User: The target is a plasmid stabilization protein from Methanomicrobiales.

Target sequence: MTYTLFWTRRSEKDLAKLSADQADRIVTKIESIADDPHRTAEPCEGYPWYHQRVGKYRAVLTIDDTDLKIWVLKVGLRKNVYDR

Starting nanobody, numbered sequentially: EVQLVESGGRLVRTGGSLRLSCAASGYISEDDILGWFRQAPGKEREVVAAIFWDVPPSWYADSVKGRFTISRDNAKNTVYLQMNSLKPEDTAVYYCARIDLDLDDDDFDEFIEYWGQGTQVTVSS

Predicted complex (target, then binder):
Amino acid sequence: MTYTLFWTRRSEKDLAKLSADQADRIVTKIESIADDPHRTAEPCEGYPWYHQRVGKYRAVLTIDDTDLKIWVLKVGLRKNVYDR
Amino acid sequence: EVQLVESGGRLVRTGGSLRLSCAASGYISEDDILGWFRQAPGKEREVVAAIFWDVPPSWYADSVKGRFTISRDNAKNTVYLQMNSLKPEDTAVYYCARIDLDLDDDDFDEFIEYWGQGTQVTVSS
Repeated sequence: MTYTLFWTRRSEKDLAKLSADQADRIVTKIESIADDPHRTAEPCEGYPWYHQRVGKYRAVLTIDDTDLKIWVLKVGLRKNVYDR
Repeated sequence: EVQLVESGGRLVRTGGSLRLSCAASGYISEDDILGWFRQAPGKEREVVAAIFWDVPPSWYADSVKGRFTISRDNAKNTVYLQMNSLKPEDTAVYYCARIDLDLDDDDFDEFIEYWGQGTQVTVSS
């Protein structure tokens, strides 16, 4: 079964700050997990959302298993990683 | 400077209702998520309900689903928690928190930028 993917205004703004190539990679990755988001997305302990890593970026998202909806809340650089 | 002020906690009987309020003084951006957390004696703090700006359904912990309702008044920068059908296990200090997704890290240990001071809810038998 396939989840329907939604993007908040915040996550759309986040993508717009990135190069077209990087934004495309992120969107493609999130679309690729929509068949089974629990396979790779990790829960944020103590919070009602998940994260999905895409290279040096990550997406914070909710997964609604009842209505089969994924909402991407935010896209940003991963913190606590030594990147240049 | 942002301050969160909870109010409405008190002693109620099992089966009773209570509405908690959380007023913010200062900017709350559309990117912020507001939530209610609680900490019962001897237990760790747990998220009870959260309200997201762009996501239509609010989120609820399974233990309160169907009994609690979170809502917000953006004009007043205020979030409410309507608690119905209260049970003794709902006894806890309830905290309002501002959740800022920009504060996250790789292990996602801390999203909370601002906490209220808490309001005590006690549900008697």

Model: All structures and binding outcomes here are computed predictions, not laboratory measurements.

User: What does V55I do to the starting design?

Model: Val55, in the binder's CDR2, rests against target Trp71. With isoleucine there, predicted binding is essentially unchanged, so the starting design remains the template. Ile55 meets the same ring, while binder Asp54 loses its packing against target Thr8 and Arg9. The extra carbon seems to bring no net benefit.

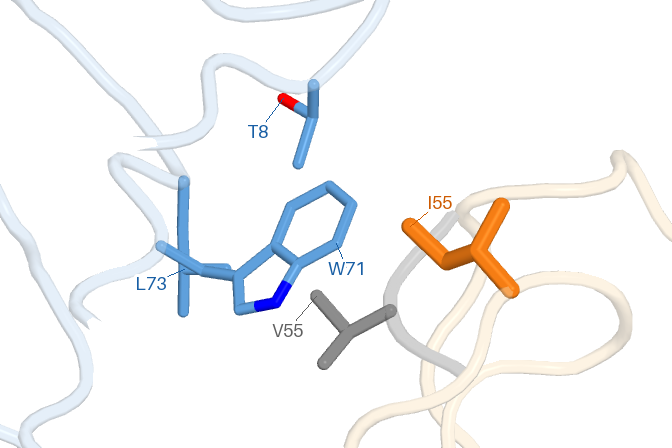
V55I beside target Thr8, Trp71 and Leu73, with the old side chain gray, the new one orange and target residues blue. Throughout, dashed lines are the polar contacts of just the one model drawn; the discussion ignores those that don't recur across predictions.

User: What about F111I?

Model: Phe111 in CDR3 touches target Cys44, Tyr47 and Trp49, with a backbone hydrogen bond to Tyr47. The mutation is predicted to be tolerated, and the template stays. Ile111 keeps both aromatic partners but loses Cys44 and the bond. Binder Glu113 gains a hydrogen bond to Tyr47, which may compensate.

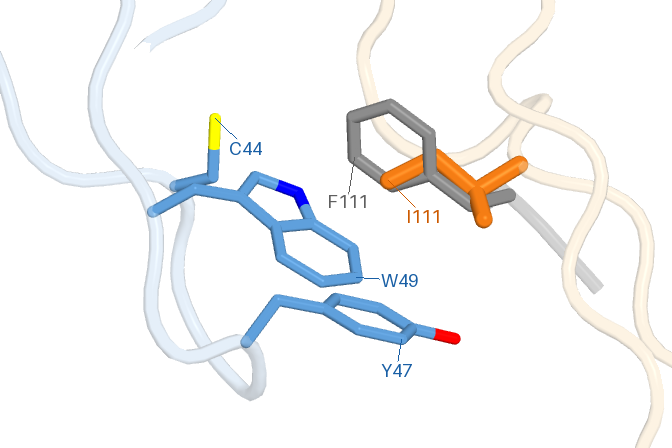
F111I with target Cys44, Tyr47 and Trp49.

User: How does D102Q+F108Q fare?

Model: In CDR3, Asp102 forms salt bridges with target Arg10 and Lys74, and Phe108 lies against target Cys44, His51, Arg58 and Val60. Predicted affinity holds about level, and neither mutation is kept. Gln102 only grazes Lys74, and Gln108 hardly reaches Arg58. The contacts do not explain why these losses cost so little.

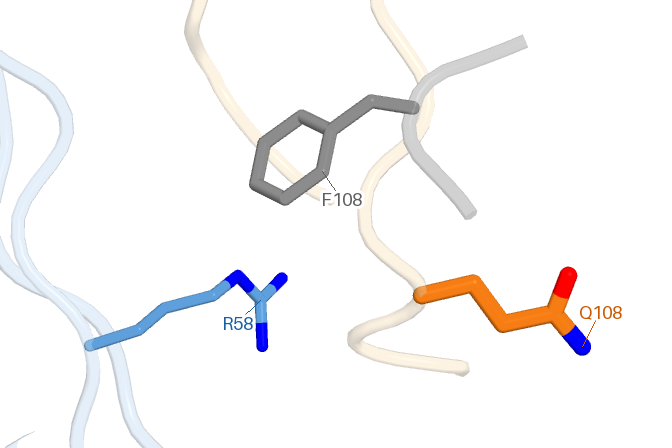
F108Q near target Arg58, with the old binder overlaid on the new pose.

User: And P57F?

Model: Pro57 in CDR2 has no consistent contact with the target. Predicted affinity increases, and this design becomes the template. Phe57 reaches target Trp71, and binder Asp104 gains a hydrogen bond to target His51. The large ring probably covers nonpolar surface that proline leaves exposed.

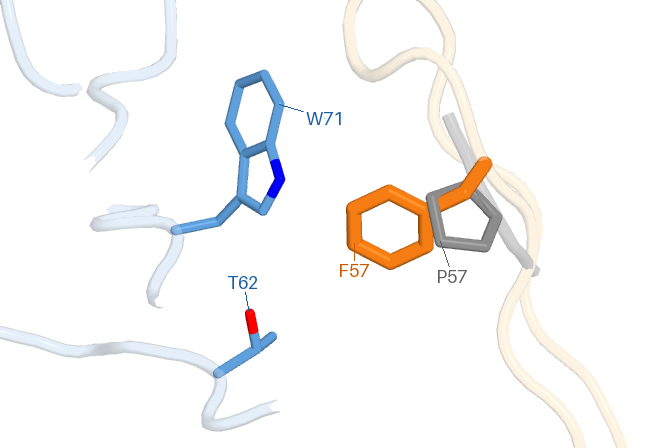
P57F with target Thr62 and Trp71.

User: What happens with D104W?

Model: Asp104 in CDR3 has that bond to target His51 and a salt bridge to target Arg58. Predicted binding is about the same, so aspartate stays. Trp104 lies against both residues and target Val60, apparently exchanging polar interactions for packing of similar worth.

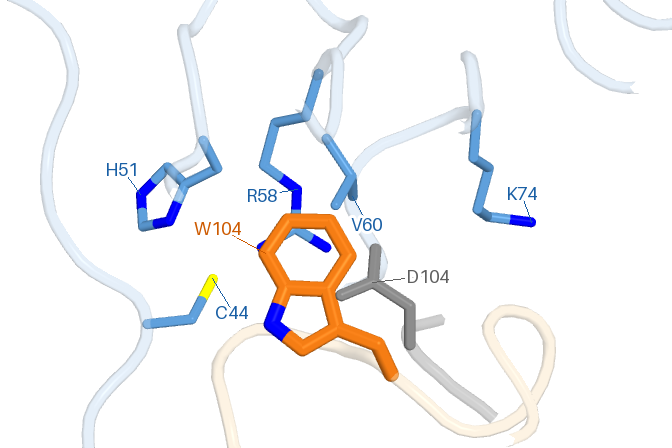
D104W among target Cys44, His51, Arg58, Val60 and Lys74.

User: What does D54G+V55I give?

Model: In CDR2, Asp54 hydrogen-bonds to the backbone of target Arg9, and Val55 touches target Trp71. The pair is predicted to be advantageous, and both mutations enter the template. Gly54 makes no lasting contact, and Ile55 stays on Trp71. Binder Ala50 and Phe52 now meet target Pro48, while Phe57 moves from Trp71 to target Thr62. Glycine's flexibility may let the loop settle differently. V55I alone is neutral in the starting design, but D54G is not tested alone, so the gain may need both.

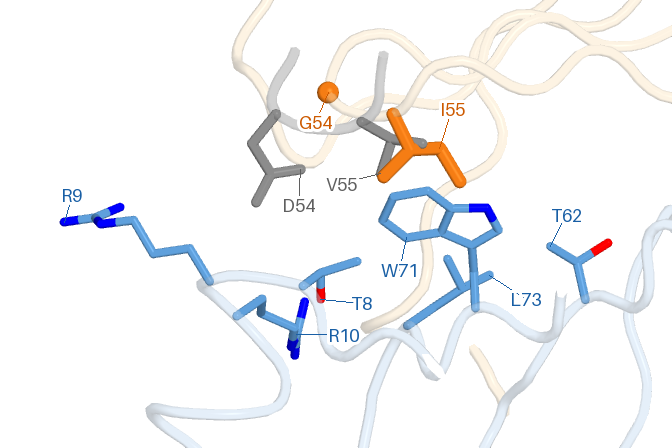
D54G+V55I with target Thr8, Arg9, Arg10, Thr62, Trp71 and Leu73.

User: How about F57L+L101Q?

Model: Binder Phe57 now sits against target Thr62 and Asp64. Leu101 in CDR3 touches target Trp49 and makes a backbone hydrogen bond to target Lys74. Predicted affinity decreases sharply, and the template stands. The binder shifts, with Leu57 on target Trp71 and Gln101 leaving Trp49 for target Val60 and Lys74. The contacts of binder Ala50 and Phe52 with target Pro48 disappear. Removing a ring at 57 and adding polarity at 101 could each hurt, but their shares cannot be separated.

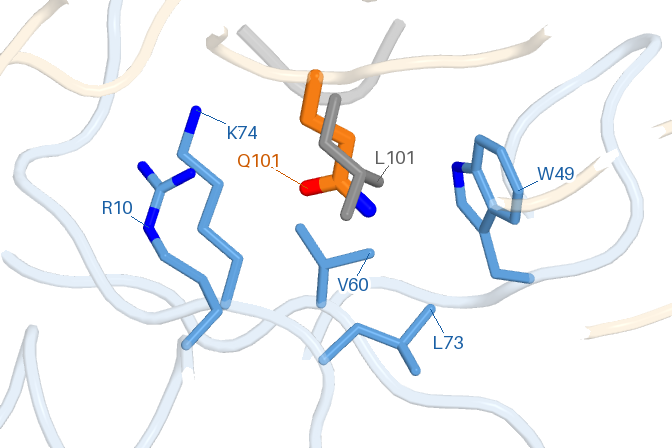
L101Q with target Arg10, Trp49, Val60, Leu73 and Lys74.

User: What is the effect of D106L?

Model: Asp106 in CDR3 pairs with the charge of target Arg58 and touches target Asn80. Leucine is predicted to be tolerated, though it is not adopted. It merely brushes target Lys79, suggesting that the lost salt bridge contributes little, as is common for charges exposed to water.

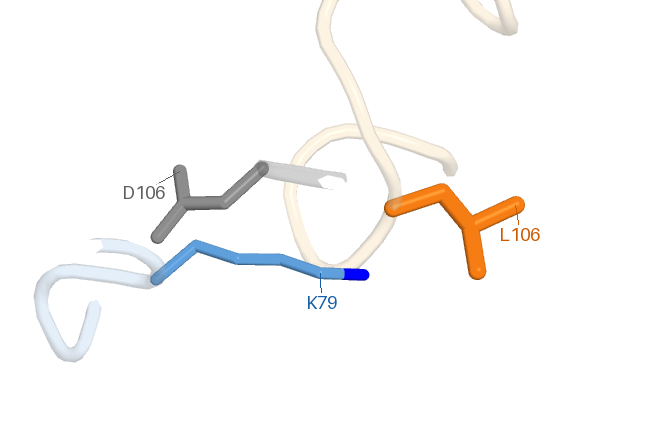
D106L near target Lys79, with the old binder overlaid on the new pose.

User: And I33L+L101Y?

Model: Ile33 in CDR1 and Leu101 both lean on target Trp49, and Leu101 has its backbone bond to target Lys74. Predicted binding is reduced, so both mutations are dropped. Leu33 keeps Trp49, but in a shifted pose Tyr101 lies against target Arg10 and Leu73 instead. Binder Phe52 and Ile99 lose target Pro48. Tyrosine's hydroxyl may be awkward near the tryptophan, although the altered branching at 33 could also be responsible.

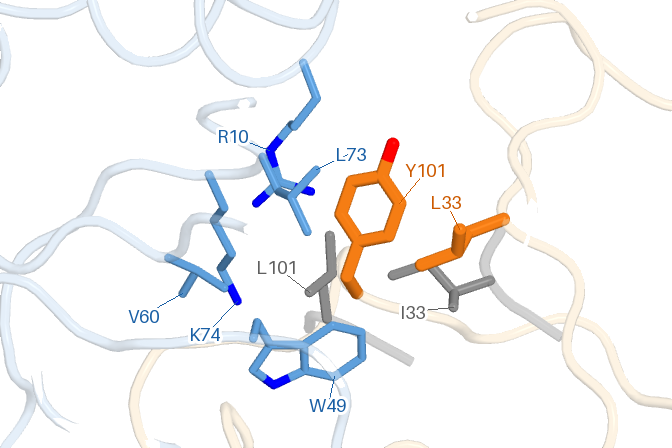
I33L+L101Y with target Arg10, Trp49, Val60, Leu73 and Lys74.

User: What does I55F do?

Model: Binder Ile55 rests on target Trp71. This mutation is predicted to be damaging, and isoleucine stays. Phe55 keeps Trp71 and adds target Thr8, but the binder moves: its framework Val47 loses target Gly46, and its Ala50 and Phe52 lose target Pro48. The ring may be too bulky for a spot that accepts valine or isoleucine.

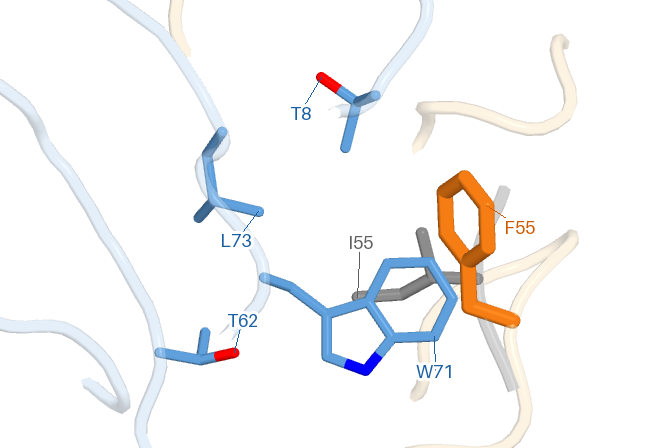
I55F beside target Thr8, Thr62, Trp71 and Leu73.

User: What about E110D?

Model: Glu110 in CDR3 only skims target Tyr47. Shortening it leaves predicted binding effectively unchanged, and the template is retained. Asp110 is just as peripheral, and a new backbone hydrogen bond from binder Asp109 to Tyr47 brings no evident gain.

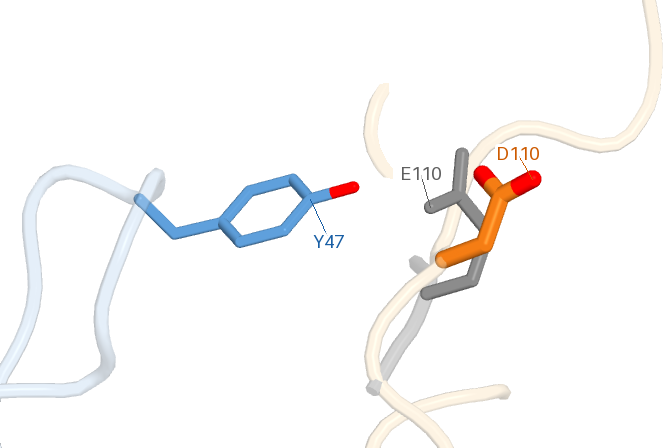
E110D near target Tyr47.

User: And E110K, reversing the charge?

Model: The comparison is again with Glu110 and its faint contact with target Tyr47. Predicted affinity stays much the same, so glutamate remains. Lys110 finds no stable partner. Since either charge is accepted, this side chain probably matters little to the interface.

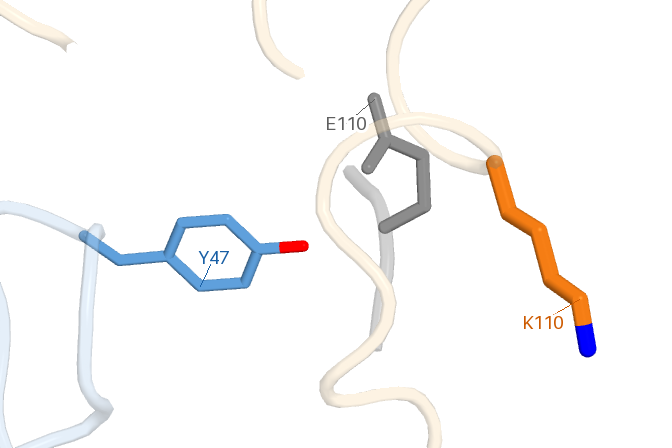
E110K near target Tyr47.

User: How does F52M fare?

Model: Phe52 in CDR2 spans target Pro48, Thr62 and Leu73. With methionine, predicted affinity decreases, and the design is set aside. Met52 retains only Leu73, while binder Val47 and Ala50 lose their contacts along target Gly46 to Pro48. A broad, rigid ring seems to bridge this surface better than a flexible chain.

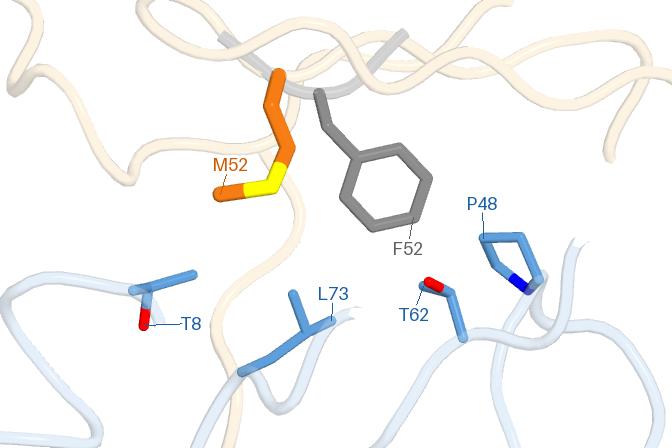
F52M with target Thr8, Pro48, Thr62 and Leu73.

User: What does D102P change?

Model: In the current template, binder Asp102 has a salt bridge to target Arg10. Proline is predicted to be tolerated, but it is not carried forward. Pro102 touches target Trp49 and makes a backbone hydrogen bond to target His51, which may offset the lost charge pair.

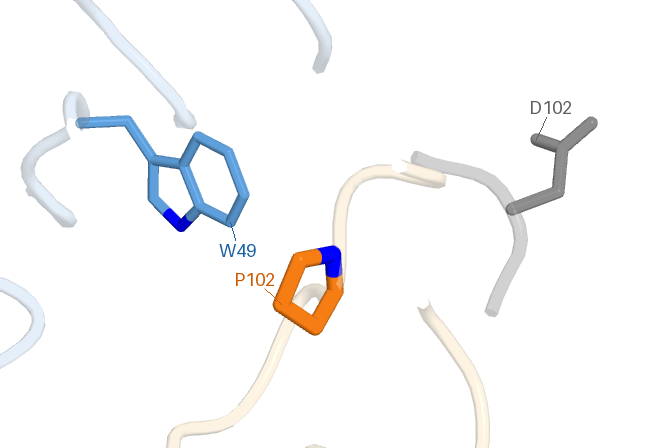
D102P near target Trp49, with the old binder overlaid on the new pose.

User: What happens with F57P?

Model: This restores the original proline where binder Phe57 touches target Thr62 and Asp64. Predicted binding is reduced, so the template keeps phenylalanine. Pro57 meets target Trp71 in an altered pose, and binder Ala50 and Phe52 come away from target Pro48. The aromatic ring at 57 apparently helps seat the rest of CDR2.

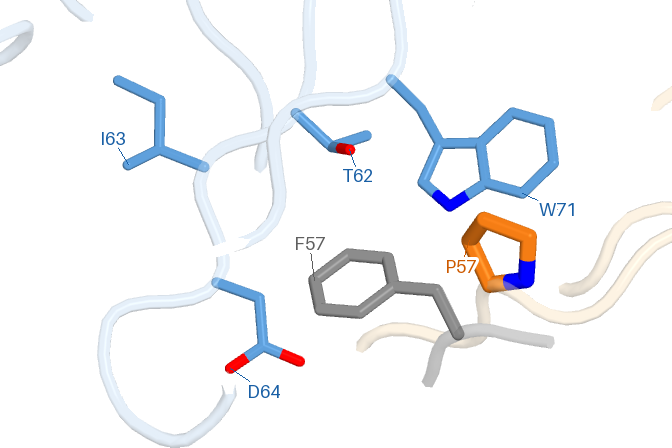
F57P with target Thr62, Ile63, Asp64 and Trp71.

User: What about L101F?

Model: Binder Leu101 contacts target Trp49 and has a backbone bond to target Lys74. Predicted binding is improved, making this the template. As the pose adjusts, Phe101 packs against both residues and forms a backbone hydrogen bond to target Arg10. Binder Glu30 gains contact with target Arg9, and binder Phe108 with target Arg58 and Ala59. A nonpolar ring plausibly suits both the tryptophan and the lysine's hydrocarbon stem.

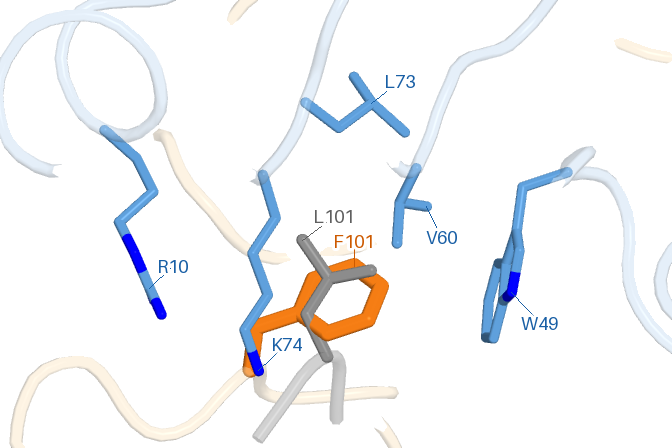
L101F with target Arg10, Trp49, Val60, Leu73 and Lys74.

User: And I99A?

Model: Ile99 in CDR3 lies against target Tyr47 and Trp49. Predicted affinity decreases, so isoleucine is retained. Ala99 reaches only Trp49. Binder Phe111 also loses Tyr47, and binder Phe108 loses a backbone hydrogen bond to target Lys74. A lone methyl group is probably too small to fill the space beside the two rings.

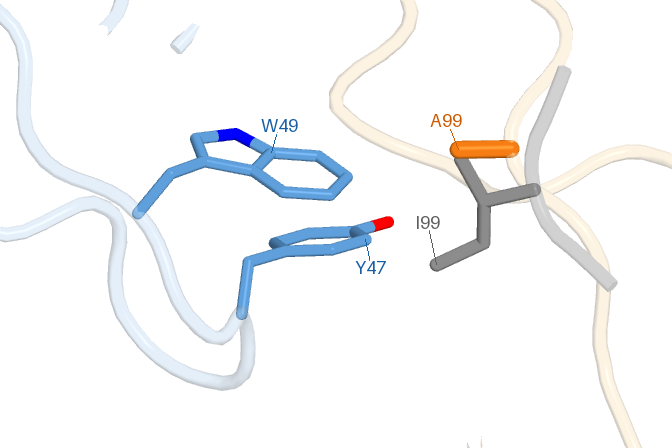
I99A with target Tyr47 and Trp49.

User: What does P56Y+F101V give?

Model: Pro56 in CDR2 sits on target Trp71, while binder Phe101 touches target Trp49 and Lys74 and has its backbone bond to target Arg10. The combination is predicted to be damaging, and neither mutation is kept. The pose changes, leaving Tyr56 without a regular partner. Val101 touches target Trp49, Val60, Leu73 and Lys74, but binder Ile99 loses target Tyr47 and binder Phe108 loses target Arg58. The cause could be the loss of proline's rigidity and packing, the smaller side chain at 101, or both.

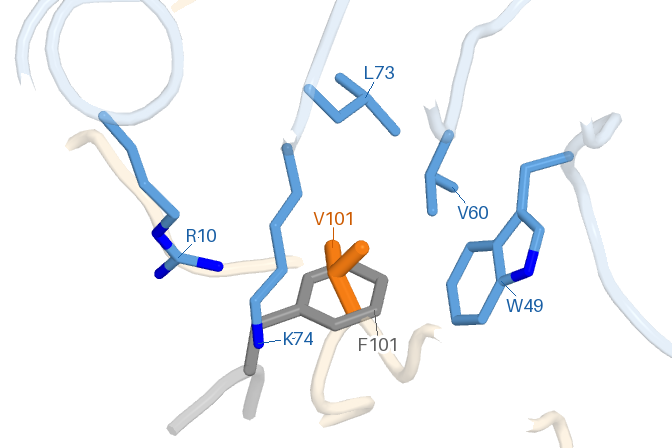
F101V with target Arg10, Trp49, Val60, Leu73 and Lys74.

User: How about D105S+D106F?

Model: In this template's CDR3, Asp105 has no persistent contact, and Asp106 just grazes target Leu77. Predicted binding is roughly unchanged, and the template stays. Ser105 lightly touches target Arg10 and Lys74. Phe106 settles among target Asp14, Lys17, Leu18, Tyr57, Gly76 and Leu77, with a hydrogen bond between its backbone and that of Leu77. The contacts leave it unclear why so much new packing brings no gain.

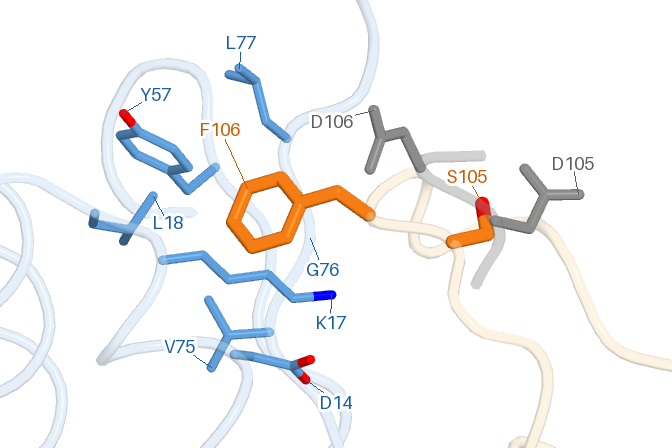
D105S+D106F with target Asp14, Lys17, Leu18, Tyr57, Val75, Gly76 and Leu77.

User: Which design is best overall?

Model: It is the one carrying D54G+V55I+P57F+L101F. Its predicted binding is greatly improved over the start, with moderate confidence in the modelled interface.

Final sequence: EVQLVESGGRLVRTGGSLRLSCAASGYISEDDILGWFRQAPGKEREVVAAIFWGIPFSWYADSVKGRFTISRDNAKNTVYLQMNSLKPEDTAVYYCARIDFDLDDDDFDEFIEYWGQGTQVTVSS

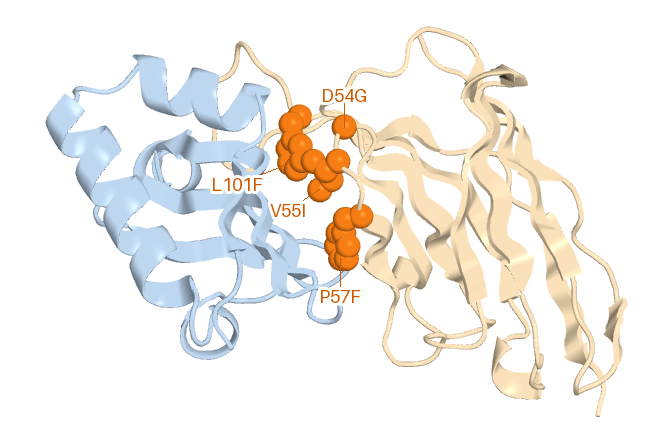
The final complex, with the target pale blue, the binder pale orange and the side chains that differ from the start as orange spheres.

User: What does this target want from a binder?

Model: The predictions favor nonpolar coverage of target Tyr47, Pro48 and Trp49, and of the strand surface around target Thr62, Trp71 and Leu73. In the binder's CDR2, that means phenylalanine at 52 and 57, with Gly54 alongside a branched aliphatic Ile55, and Pro56 kept against Trp71. In CDR3, they favor isoleucine's bulk at 99 and phenylalanine at 101, both meeting Trp49, as binder Ile33 and Phe111 also do. The acidic residues at binder positions 102, 104, 105, 106 and 110 appear replaceable.

The predictions argue against methionine at 52, phenylalanine at 55, proline at 57 and alanine at 99. Glutamine, tyrosine and valine at 101 are also suspect, though each appears only with a second mutation. The most frequent warning sign in designs with reduced predicted binding is CDR2 losing its hold on target Pro48.